The target is a NUDIX domain-containing protein from the Acinetobacter calcoaceticus/baumannii complex.

Target sequence: YATPKLDVRAVVFKENKLLLAKEIGDGRWSIPGGWADVGYSASENAEKEVLEETGLSVRAIKLLALTDRTKHPHPPMFLHVYKAFFWCEIIDGELTPSIETPEVGFFGRDELPPISTARVTEEQIQQFFDYLESVPEITKFD

Starting binder sequence: NKWLEEELEKMPKAANVPPEGAKAIYEKLFRIGRRLLDEKDEAGADLFIRALKEQIEKVEAKGREEFAYYLNFLIAQIREPR

Co-folded model of the target and the binder:
């Protein structure tokens, strides 16, 4: 039986700048993440993706949102996808690009590079910046 | 692949569609791609991808980068089915 696939994303800020990684597949930037692997919880998958893609060790603190991808302005996809967004805090590490994400960096709200809108919407990114003032108490869902 | 060639001829060229019409054209192209995958029509998929790549070149030449991004994303999905 076909079921929606789970994508996990890690929202990581440092000095009010958002952690982004350049995806080799489309040459655009997204928040770190990917498909949830068997053998790890959703939050553990998000933490693992940050480490693998960027070299940073992070801790998932809060589930910000669980979204149905089809309800947001992404390019249509043959797969049905649920996306889980975690608020994460940096534990340690230094930015280290990977083969799959050859460029990584922190970007301010007004200096965003071209966004991989297949993976995250610009409206979502702006909302994450708004959360710097106050992370919501209640997880968003649709 | 006579139905596919007829479908591509019936649709406005992607590069000629004004920005407000791009979503509707993309949705039609998306349904064609889905049908080709559902029918496992590899020759049809190759023909469709070639047509999409020609449109992408024209769309990029007109500076419509997001539309080109959507078309490239459709190609990627056709090449790597689930």
């Amino acid at each position: 039986y076909a079921t929606p696939k789970l994508d996990v994303r890690a929202v990581v800020f440092k000095e009010n700048k958002l952690l982004l990684a350049k995806e080799i597949g489309d040459g655009r930037w997204s928040i770190p993440g990917g498909w949830a692997d068997v053998g790890y919880s959703a939050s553990e998958n998000a933490e693992k993706e940050v480490l693998e893609e960027t070299g940073l060790s992070v801790r998932a603190i809060k589930l910000l949102a669980l979204t149905d991808r089809t309800k947001h302005p992404h390019p249509p996809m043959f797969l049905h996808v649920y996306k889980a967004f975690f608020w994460c805090e940096i534990i340690d590490g230094e930015l280290t690009p990977s083969i799959e994400t050859p460029e990584v960096g922190f970007f301010g709200r007004d200096e965003l590079p071209p966004i991989s809108t297949a993976r995250v919407t610009e409206e979502q990114i702006q909302q994450f910046f708004d959360y710097l003032e106050s992370v919501p108490e209640i997880t968003k869902f649709d | 692949n006579k139905w596919l060639e007829e479908e591509l001829e019936k649709m406005p060229k992607a590069a000629n569609v004004p920005p407000e019409g791009a979503k509707a054209i993309y949705e039609k192209l998306f349904r064609i791609g889905r049908r080709l995958l559902d029918e496992k029509d590899e020759a049809g998929a190759d023909l469709f991808i070639r047509a999409l790549k020609e449109q992408i070149e024209k769309v990029e030449a007109k500076g419509r980068e997001e539309f080109a991004y959507y078309l490239n994303f459709l190609i990627a999905q056709i090449r790597e089915p689930r």

All structures and effects here come from computational prediction, and none has been confirmed by experiment.

Problem: The binder's Tyr69 hydrogen-bonds to the target's Asp26, Ser116 and Ala118 backbone, and lies against Arg28, Pro75 and Thr117. Its loop residues Glu65 and Arg82 graze the target's Arg28 and Leu79, respectively. What happens with Glu65 to Asp, Tyr69 to Ala and Arg82 to Glu?

Solution: The mutant is predicted to be strongly deleterious, with no reliable binding pose. Alanine has neither ring nor hydroxyl, making position 69 the likeliest cause, though the mutations are not separated.

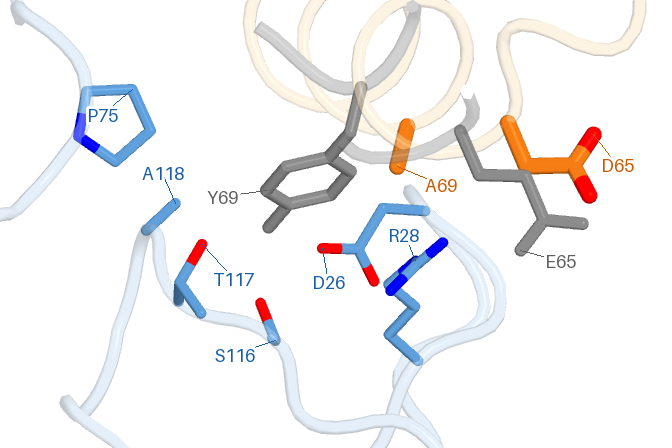
Tyr69 to Ala and Glu65 to Asp near target Asp26, Arg28 and Ser116, with old side chains gray, new ones orange and target residues blue. Throughout, dashed lines are the polar contacts of just the one model drawn; the text follows the consensus of the predictions, so the two can differ.

Problem: On binder helix 2, Tyr26 rests on the target's Pro76. On helix 4, Glu66 forms a salt bridge with target Arg28 and a hydrogen bond with Thr117, while Leu74 meets target Phe78. What follows from Tyr26 to Lys, Glu66 to Leu, Tyr69 to Phe and Leu74 to Pro?

Solution: The predicted effect is strongly negative, and the complex cannot be modelled with confidence. Leucine cannot form a salt bridge, phenylalanine lacks the hydroxyl, and proline tends to break helices. Any of these could be responsible.

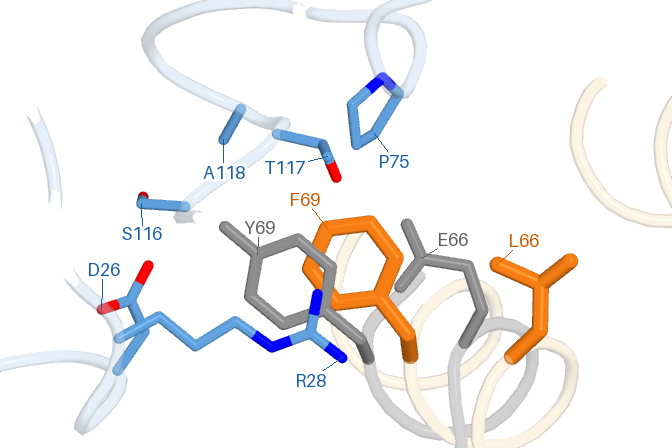
Tyr69 to Phe and Glu66 to Leu, overlaid on the parent pose near target Asp26, Arg28 and Thr117.

Problem: Binder Phe30, on helix 2, covers the target's Pro76, Met77 and Phe78. How does the design respond to Tyr26 to Ile, Phe30 to Trp and Glu66 to Ser?

Solution: This combination is predicted to be deleterious. Ile26 and Trp30 keep their predecessors' partners, but Ser66 makes no lasting contact. The lost pairing with target Arg28 is a plausible cause, since serine is short and uncharged.

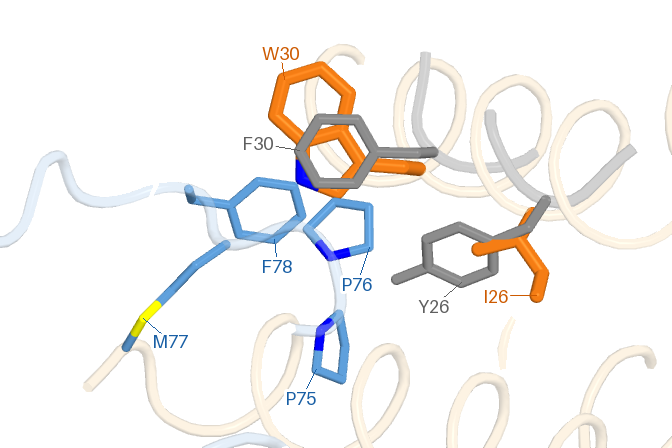
Phe30 to Trp and Tyr26 to Ile beside target Pro76, Met77 and Phe78.

Problem: Further along binder helix 2, Arg34 leans on the target's Phe78. What comes of Phe30 to Tyr, Arg34 to Phe, Glu66 to Gln and Tyr69 to Gly?

Solution: A large negative effect is predicted, and no dependable pose emerges. Glutamine removes the charge facing target Arg28, while glycine removes a well-connected side chain and may loosen the helix.

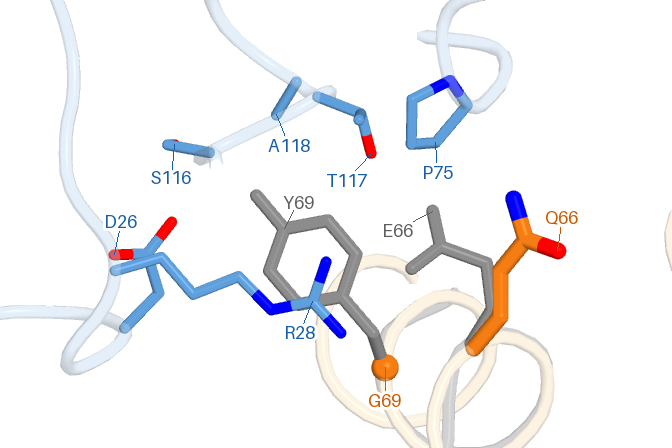
Tyr69 to Gly and Glu66 to Gln, overlaid on the parent pose near target Asp26, Arg28 and Ser116.

Problem: Binder Tyr70, on helix 4, lies along the target's His74, Pro75 and Pro76. What is the effect of Tyr69 to Trp, Tyr70 to Val, Leu74 to Tyr and Arg82 to Leu?

Solution: These mutations are predicted to be highly deleterious, leaving the binder's placement uncertain. Tryptophan cannot reproduce tyrosine's hydrogen-bond geometry, and valine probably covers less of the target's prolines.

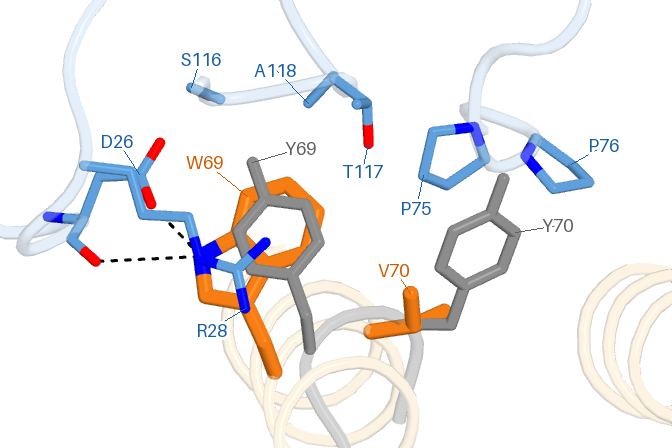
Tyr69 to Trp and Tyr70 to Val near target Asp26, Pro75, Pro76 and Ser116.

Problem: Binder Lys23 on helix 2, and Ala76 and Pro81 on helix 4, have no lasting contact with the target. What happens with Lys23 to Arg, Ala76 to Met and Pro81 to Met?

Solution: The mutant is predicted to be beneficial and becomes the parent sequence. Met81 settles against the target's Phe78 and Leu79, Met76 brushes Arg119, and Arg23 has no steady partner. Binder Tyr69 stops packing against target Ala118. Wider hydrophobic coverage by Met81 may explain the gain, although it is not tested alone.

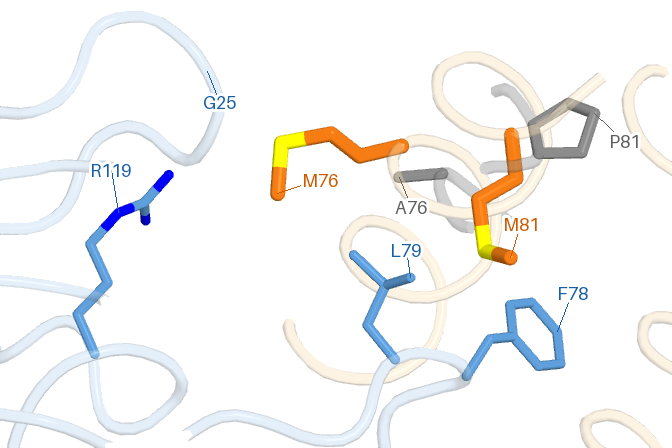
Pro81 to Met and Ala76 to Met near target Phe78, Leu79 and Arg119.

Problem: On binder helix 4, Phe73 sits against the target's Pro75, Met77 and Ala118. Gln77 contacts target Met77 and Phe78 and hydrogen-bonds to the backbone of Pro76 and Phe78. How do Glu66 to Ala, Phe73 to His, Leu74 to His and Gln77 to Leu fare?

Solution: The predicted effect is sharply negative, with no trustworthy pose. Polar histidines now face a nonpolar surface, while the salt bridge and the glutamine's hydrogen bonds become impossible. Several losses probably add up.

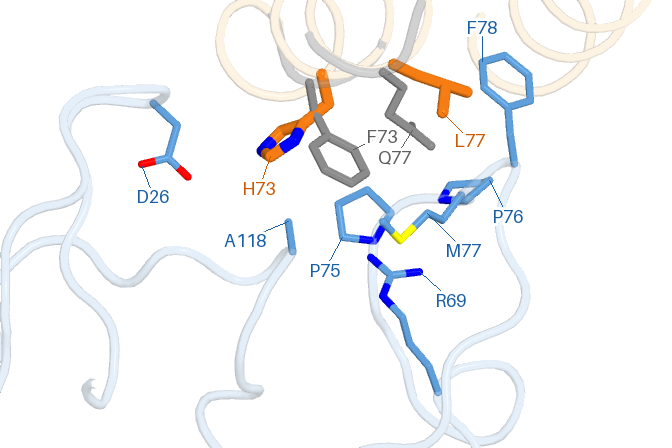
Gln77 to Leu and Phe73 to His, overlaid on the parent pose near target Pro75, Met77 and Phe78.

Problem: Binder Tyr26, Phe30, Tyr70 and Gln77 line the target's loop from Pro75 to Phe78. What results from Tyr26 to Ile, Phe30 to Ile, Tyr70 to Phe and Gln77 to Phe?

Solution: The set is predicted to be very deleterious, and the model finds no convincing arrangement. Even a hydrophobic loop has polar backbone groups, and the phenylalanine side chain at binder position 77 cannot hydrogen-bond to them, which may contribute.

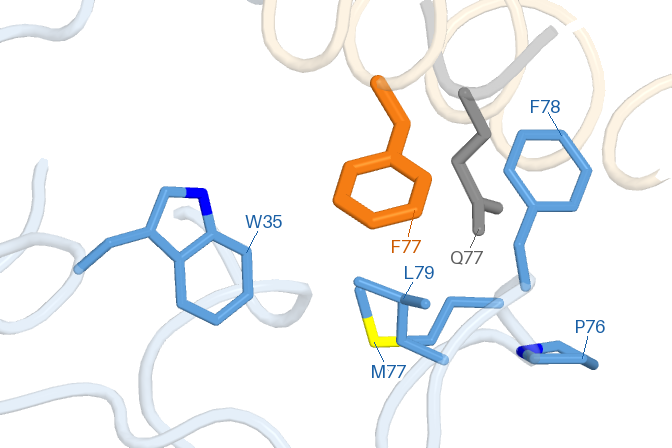
Gln77 to Phe beside target Pro76, Met77 and Phe78.

Problem: Binder Asn16 sits in a loop without steady target contact, while Arg34 and Gln77 both touch the target's Phe78. What do Asn16 to Asp, Arg34 to Lys and Gln77 to Asn do?

Solution: Their predicted effect is negative. Lys34 still meets target Phe78, and Asn77 still meets Met77 and Phe78, but the backbone hydrogen bonds disappear. Asparagine offers the same amide on a side chain one carbon shorter, so reach seems to matter.

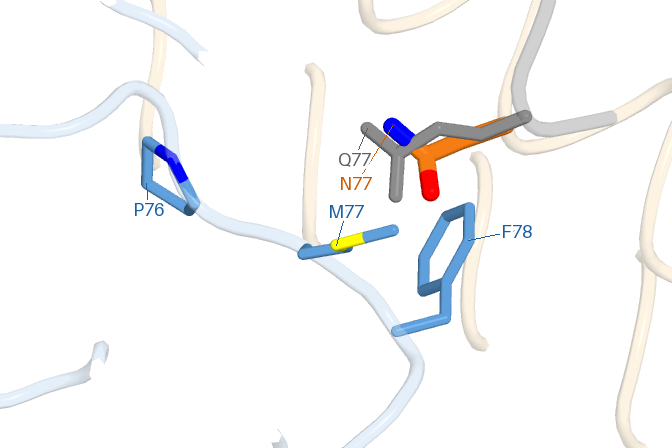
Gln77 to Asn beside target Pro76, Met77 and Phe78.

Problem: Binder Glu66 pairs with the target's Arg28, Tyr70 and Phe73 share Pro75, and Leu74 touches Phe78. What about Glu66 to Lys, Tyr70 to Arg, Phe73 to Ala and Leu74 to Ile?

Solution: This mutant is predicted to be severely deleterious and yields no reliable complex. Lysine would put a positive charge beside target Arg28, and losing both rings likely strips nonpolar cover from Pro75.

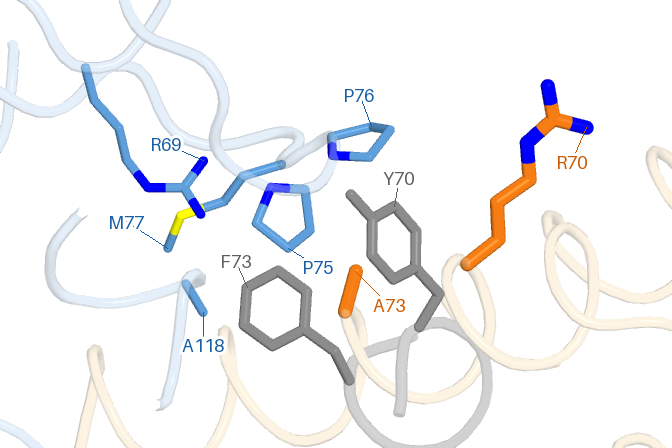
Phe73 to Ala and Tyr70 to Arg near target Pro75, Met77 and Ala118.

Problem: Binder Leu37, on helix 2, joins Phe30 against the target's Phe78, while Phe73 spans Pro75, Met77 and Ala118. What follows from Phe30 to Leu, Leu37 to Phe and Phe73 to Ser?

Solution: The prediction is a negative effect. Leu30 keeps the same partners and Phe37 adds target Leu79, but Ser73 retains only Pro75, and binder Ile78 leaves target Phe78. Elsewhere, binder Tyr69 regains Ala118, Asn72 hydrogen-bonds to the Gly25 backbone, and Met76 meets Asp26 on the target. These additions apparently cannot make up for the missing ring at 73.

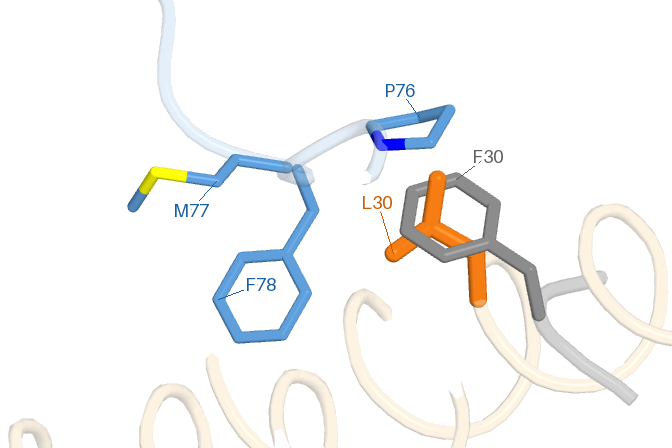
Phe30 to Leu beside target Pro76, Met77 and Phe78.

Problem: Binder Tyr70 touches the target's Pro75, Met76 skims Arg119, and Gln77 grips the backbone of Pro76 and Phe78. How do Tyr70 to Lys, Met76 to Asn and Gln77 to Lys perform?

Solution: They are predicted to be strongly deleterious, and the pose is unresolved. Holding charged lysines against a largely nonpolar loop is probably costly.

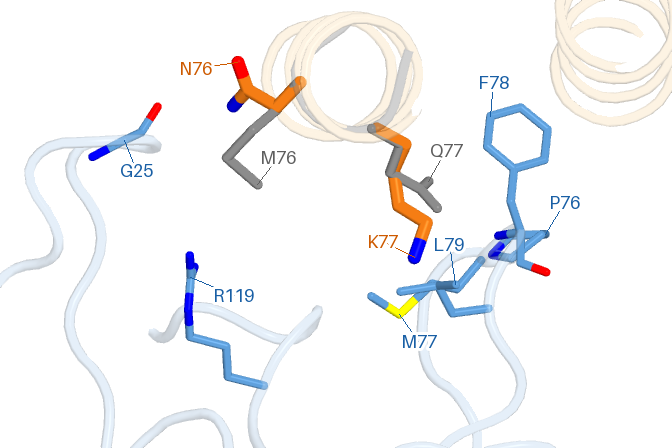
Gln77 to Lys and Met76 to Asn, overlaid on the parent pose near target Met77, Phe78 and Arg119.

Problem: Binder Gly21 on helix 2 and Phe48 on helix 3 have no steady target contact. Phe30 covers the target's Pro76 to Phe78, and Glu65 grazes Arg28. What happens with Gly21 to Glu, Phe30 to Leu, Phe48 to Leu and Glu65 to Asp?

Solution: The predicted effect is positive, and this mutant becomes the parent sequence. The mutated positions gain no partners, but other binder residues do: Glu27 meets target Pro76, Arg64 meets Pro114, and Glu80 forms a salt bridge with Lys5. Meanwhile, binder Tyr69 loses its hydrogen bond to Asp26, Gln77 loses its bond to Pro76, and Met81 leaves Phe78.

A subtle repositioning of the binder could be at work, but the contacts do not reveal which mutation helps. Leu30 and Asp65 each appear in an earlier deleterious mutant, so a group's outcome is no verdict on each member.

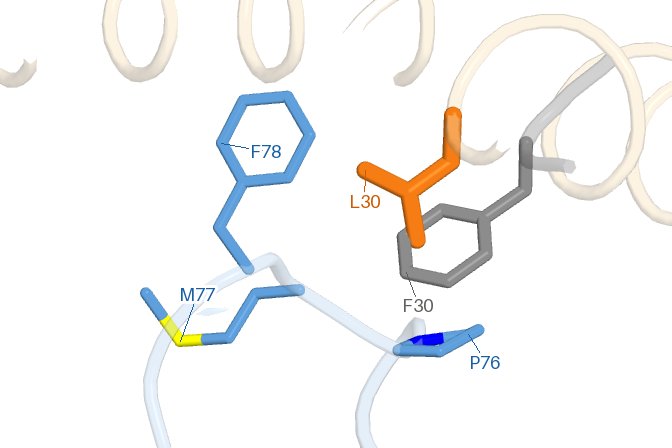
Phe30 to Leu against target Pro76, Met77 and Phe78.

Problem: Binder Glu27 now touches the target's Pro76, Tyr69 hydrogen-bonds to Ser116 and the backbone of Thr117 and Ala118, and Phe73 still spans Pro75, Met77 and Ala118. What comes of Glu27 to Asp, Tyr69 to Leu and Phe73 to Tyr?

Solution: The mutant is predicted to be highly deleterious. Leu69 lies against target Asp26 and Arg28 but makes no hydrogen bonds, Tyr73 loses Pro75, and Asp27 only skims Pro76. Binder Met81 regains Phe78, but Arg64 loses Pro114, and Glu80 loses Lys5 and Trp35. Packing alone seems insufficient at position 69.

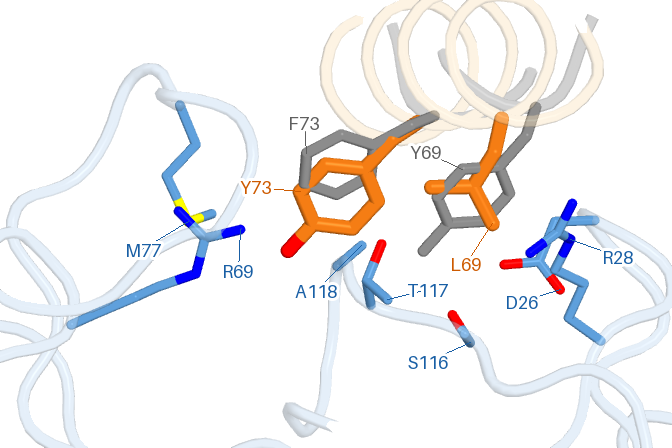
Tyr69 to Leu and Phe73 to Tyr near target Asp26, Arg28, Met77 and Ser116.

Problem: On binder helix 4, Glu80 pairs with the target's Lys5 and both touches and hydrogen-bonds to Trp35. Gln77 bonds to the target's Phe78 backbone, and Leu30 covers Pro76 to Phe78. What is the effect of Leu30 to Phe, Gln77 to Arg and Glu80 to His?

Solution: A strongly negative effect is predicted, without a credible pose. Phe30 works in earlier parents, so suspicion falls on the other mutations. Arginine brings bulk and charge to the nonpolar loop, and histidine lacks the negative charge that suits target Lys5.

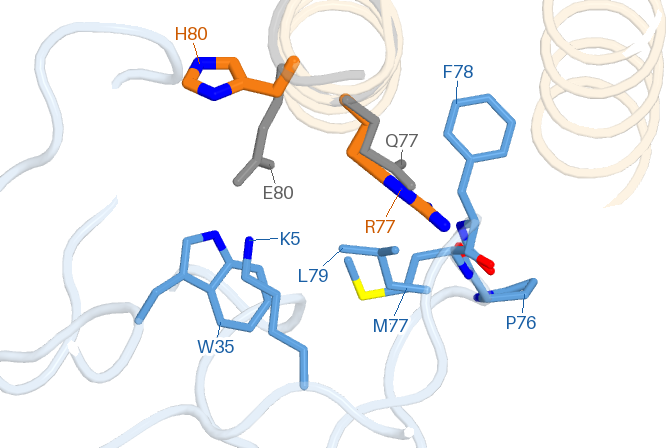
Glu80 to His and Gln77 to Arg, overlaid on the parent pose near target Lys5, Trp35 and Phe78.

Problem: Binder Arg23 lightly touches the target's His74 to Pro76, Leu74 rests on Phe78, and Met76 brushes Arg119. What results from Arg23 to Leu, Leu74 to Gln and Met76 to Glu?

Solution: The combination is predicted to be strongly deleterious. Gln74 only grazes target Phe78, Leu23 grazes Pro76, and Glu76 lies against Gly25. Binder Tyr69 recovers its Asp26 hydrogen bond and its packing with Pro75 and Ala118, but Arg64 loses Pro114, and Glu80 loses Lys5 and Trp35. Weaker hydrophobic contact at 74 and these outlying losses probably outweigh the gains.

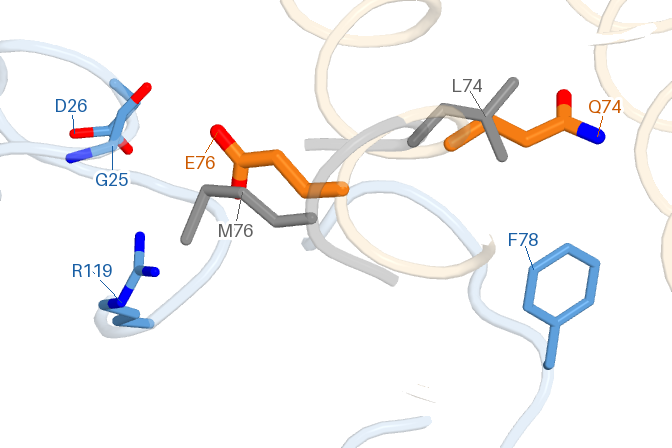
Met76 to Glu and Leu74 to Gln near target Gly25, Phe78 and Arg119.

The best design is therefore the standing parent sequence, predicted to be far better than the start and to have a confidently modelled interface. It carries Gly21 to Glu, Lys23 to Arg, Phe30 to Leu, Phe48 to Leu, Glu65 to Asp, Ala76 to Met and Pro81 to Met.

Final binder sequence: NKWLEEELEKMPKAANVPPEEARAIYEKLLRIGRRLLDEKDEAGADLLIRALKEQIEKVEAKGRDEFAYYLNFLIMQIREMR

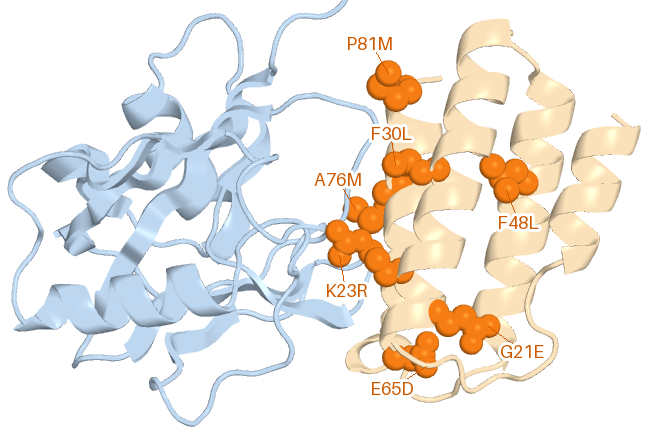
The final complex, with the target pale blue, the binder pale orange and side chains that differ from the start as orange spheres.

The predictions favor a binder that covers the target's loop from Pro75 to Leu79 with nonpolar surface. Binder Tyr26, Tyr70 and Phe73 supply rings for the prolines, Leu30, Leu37, Leu74, Ile78 and Arg34 gather around target Phe78, and Met81 reaches Leu79. Around that patch, they favor precisely placed polar groups on the binder: tyrosine at 69 for the target's Ser116 to Ala118, glutamine at 77 for the Phe78 backbone, glutamate at 66 for Arg28, and glutamate at 80 for Lys5 and Trp35.

With the caution that every mutation is tested in a group, the predictions argue against replacing those polar residues, shrinking Phe73, adding charge at 70, or putting polar side chains or proline at 74. The predicted gains come from mutants that leave these positions intact and alter their surroundings.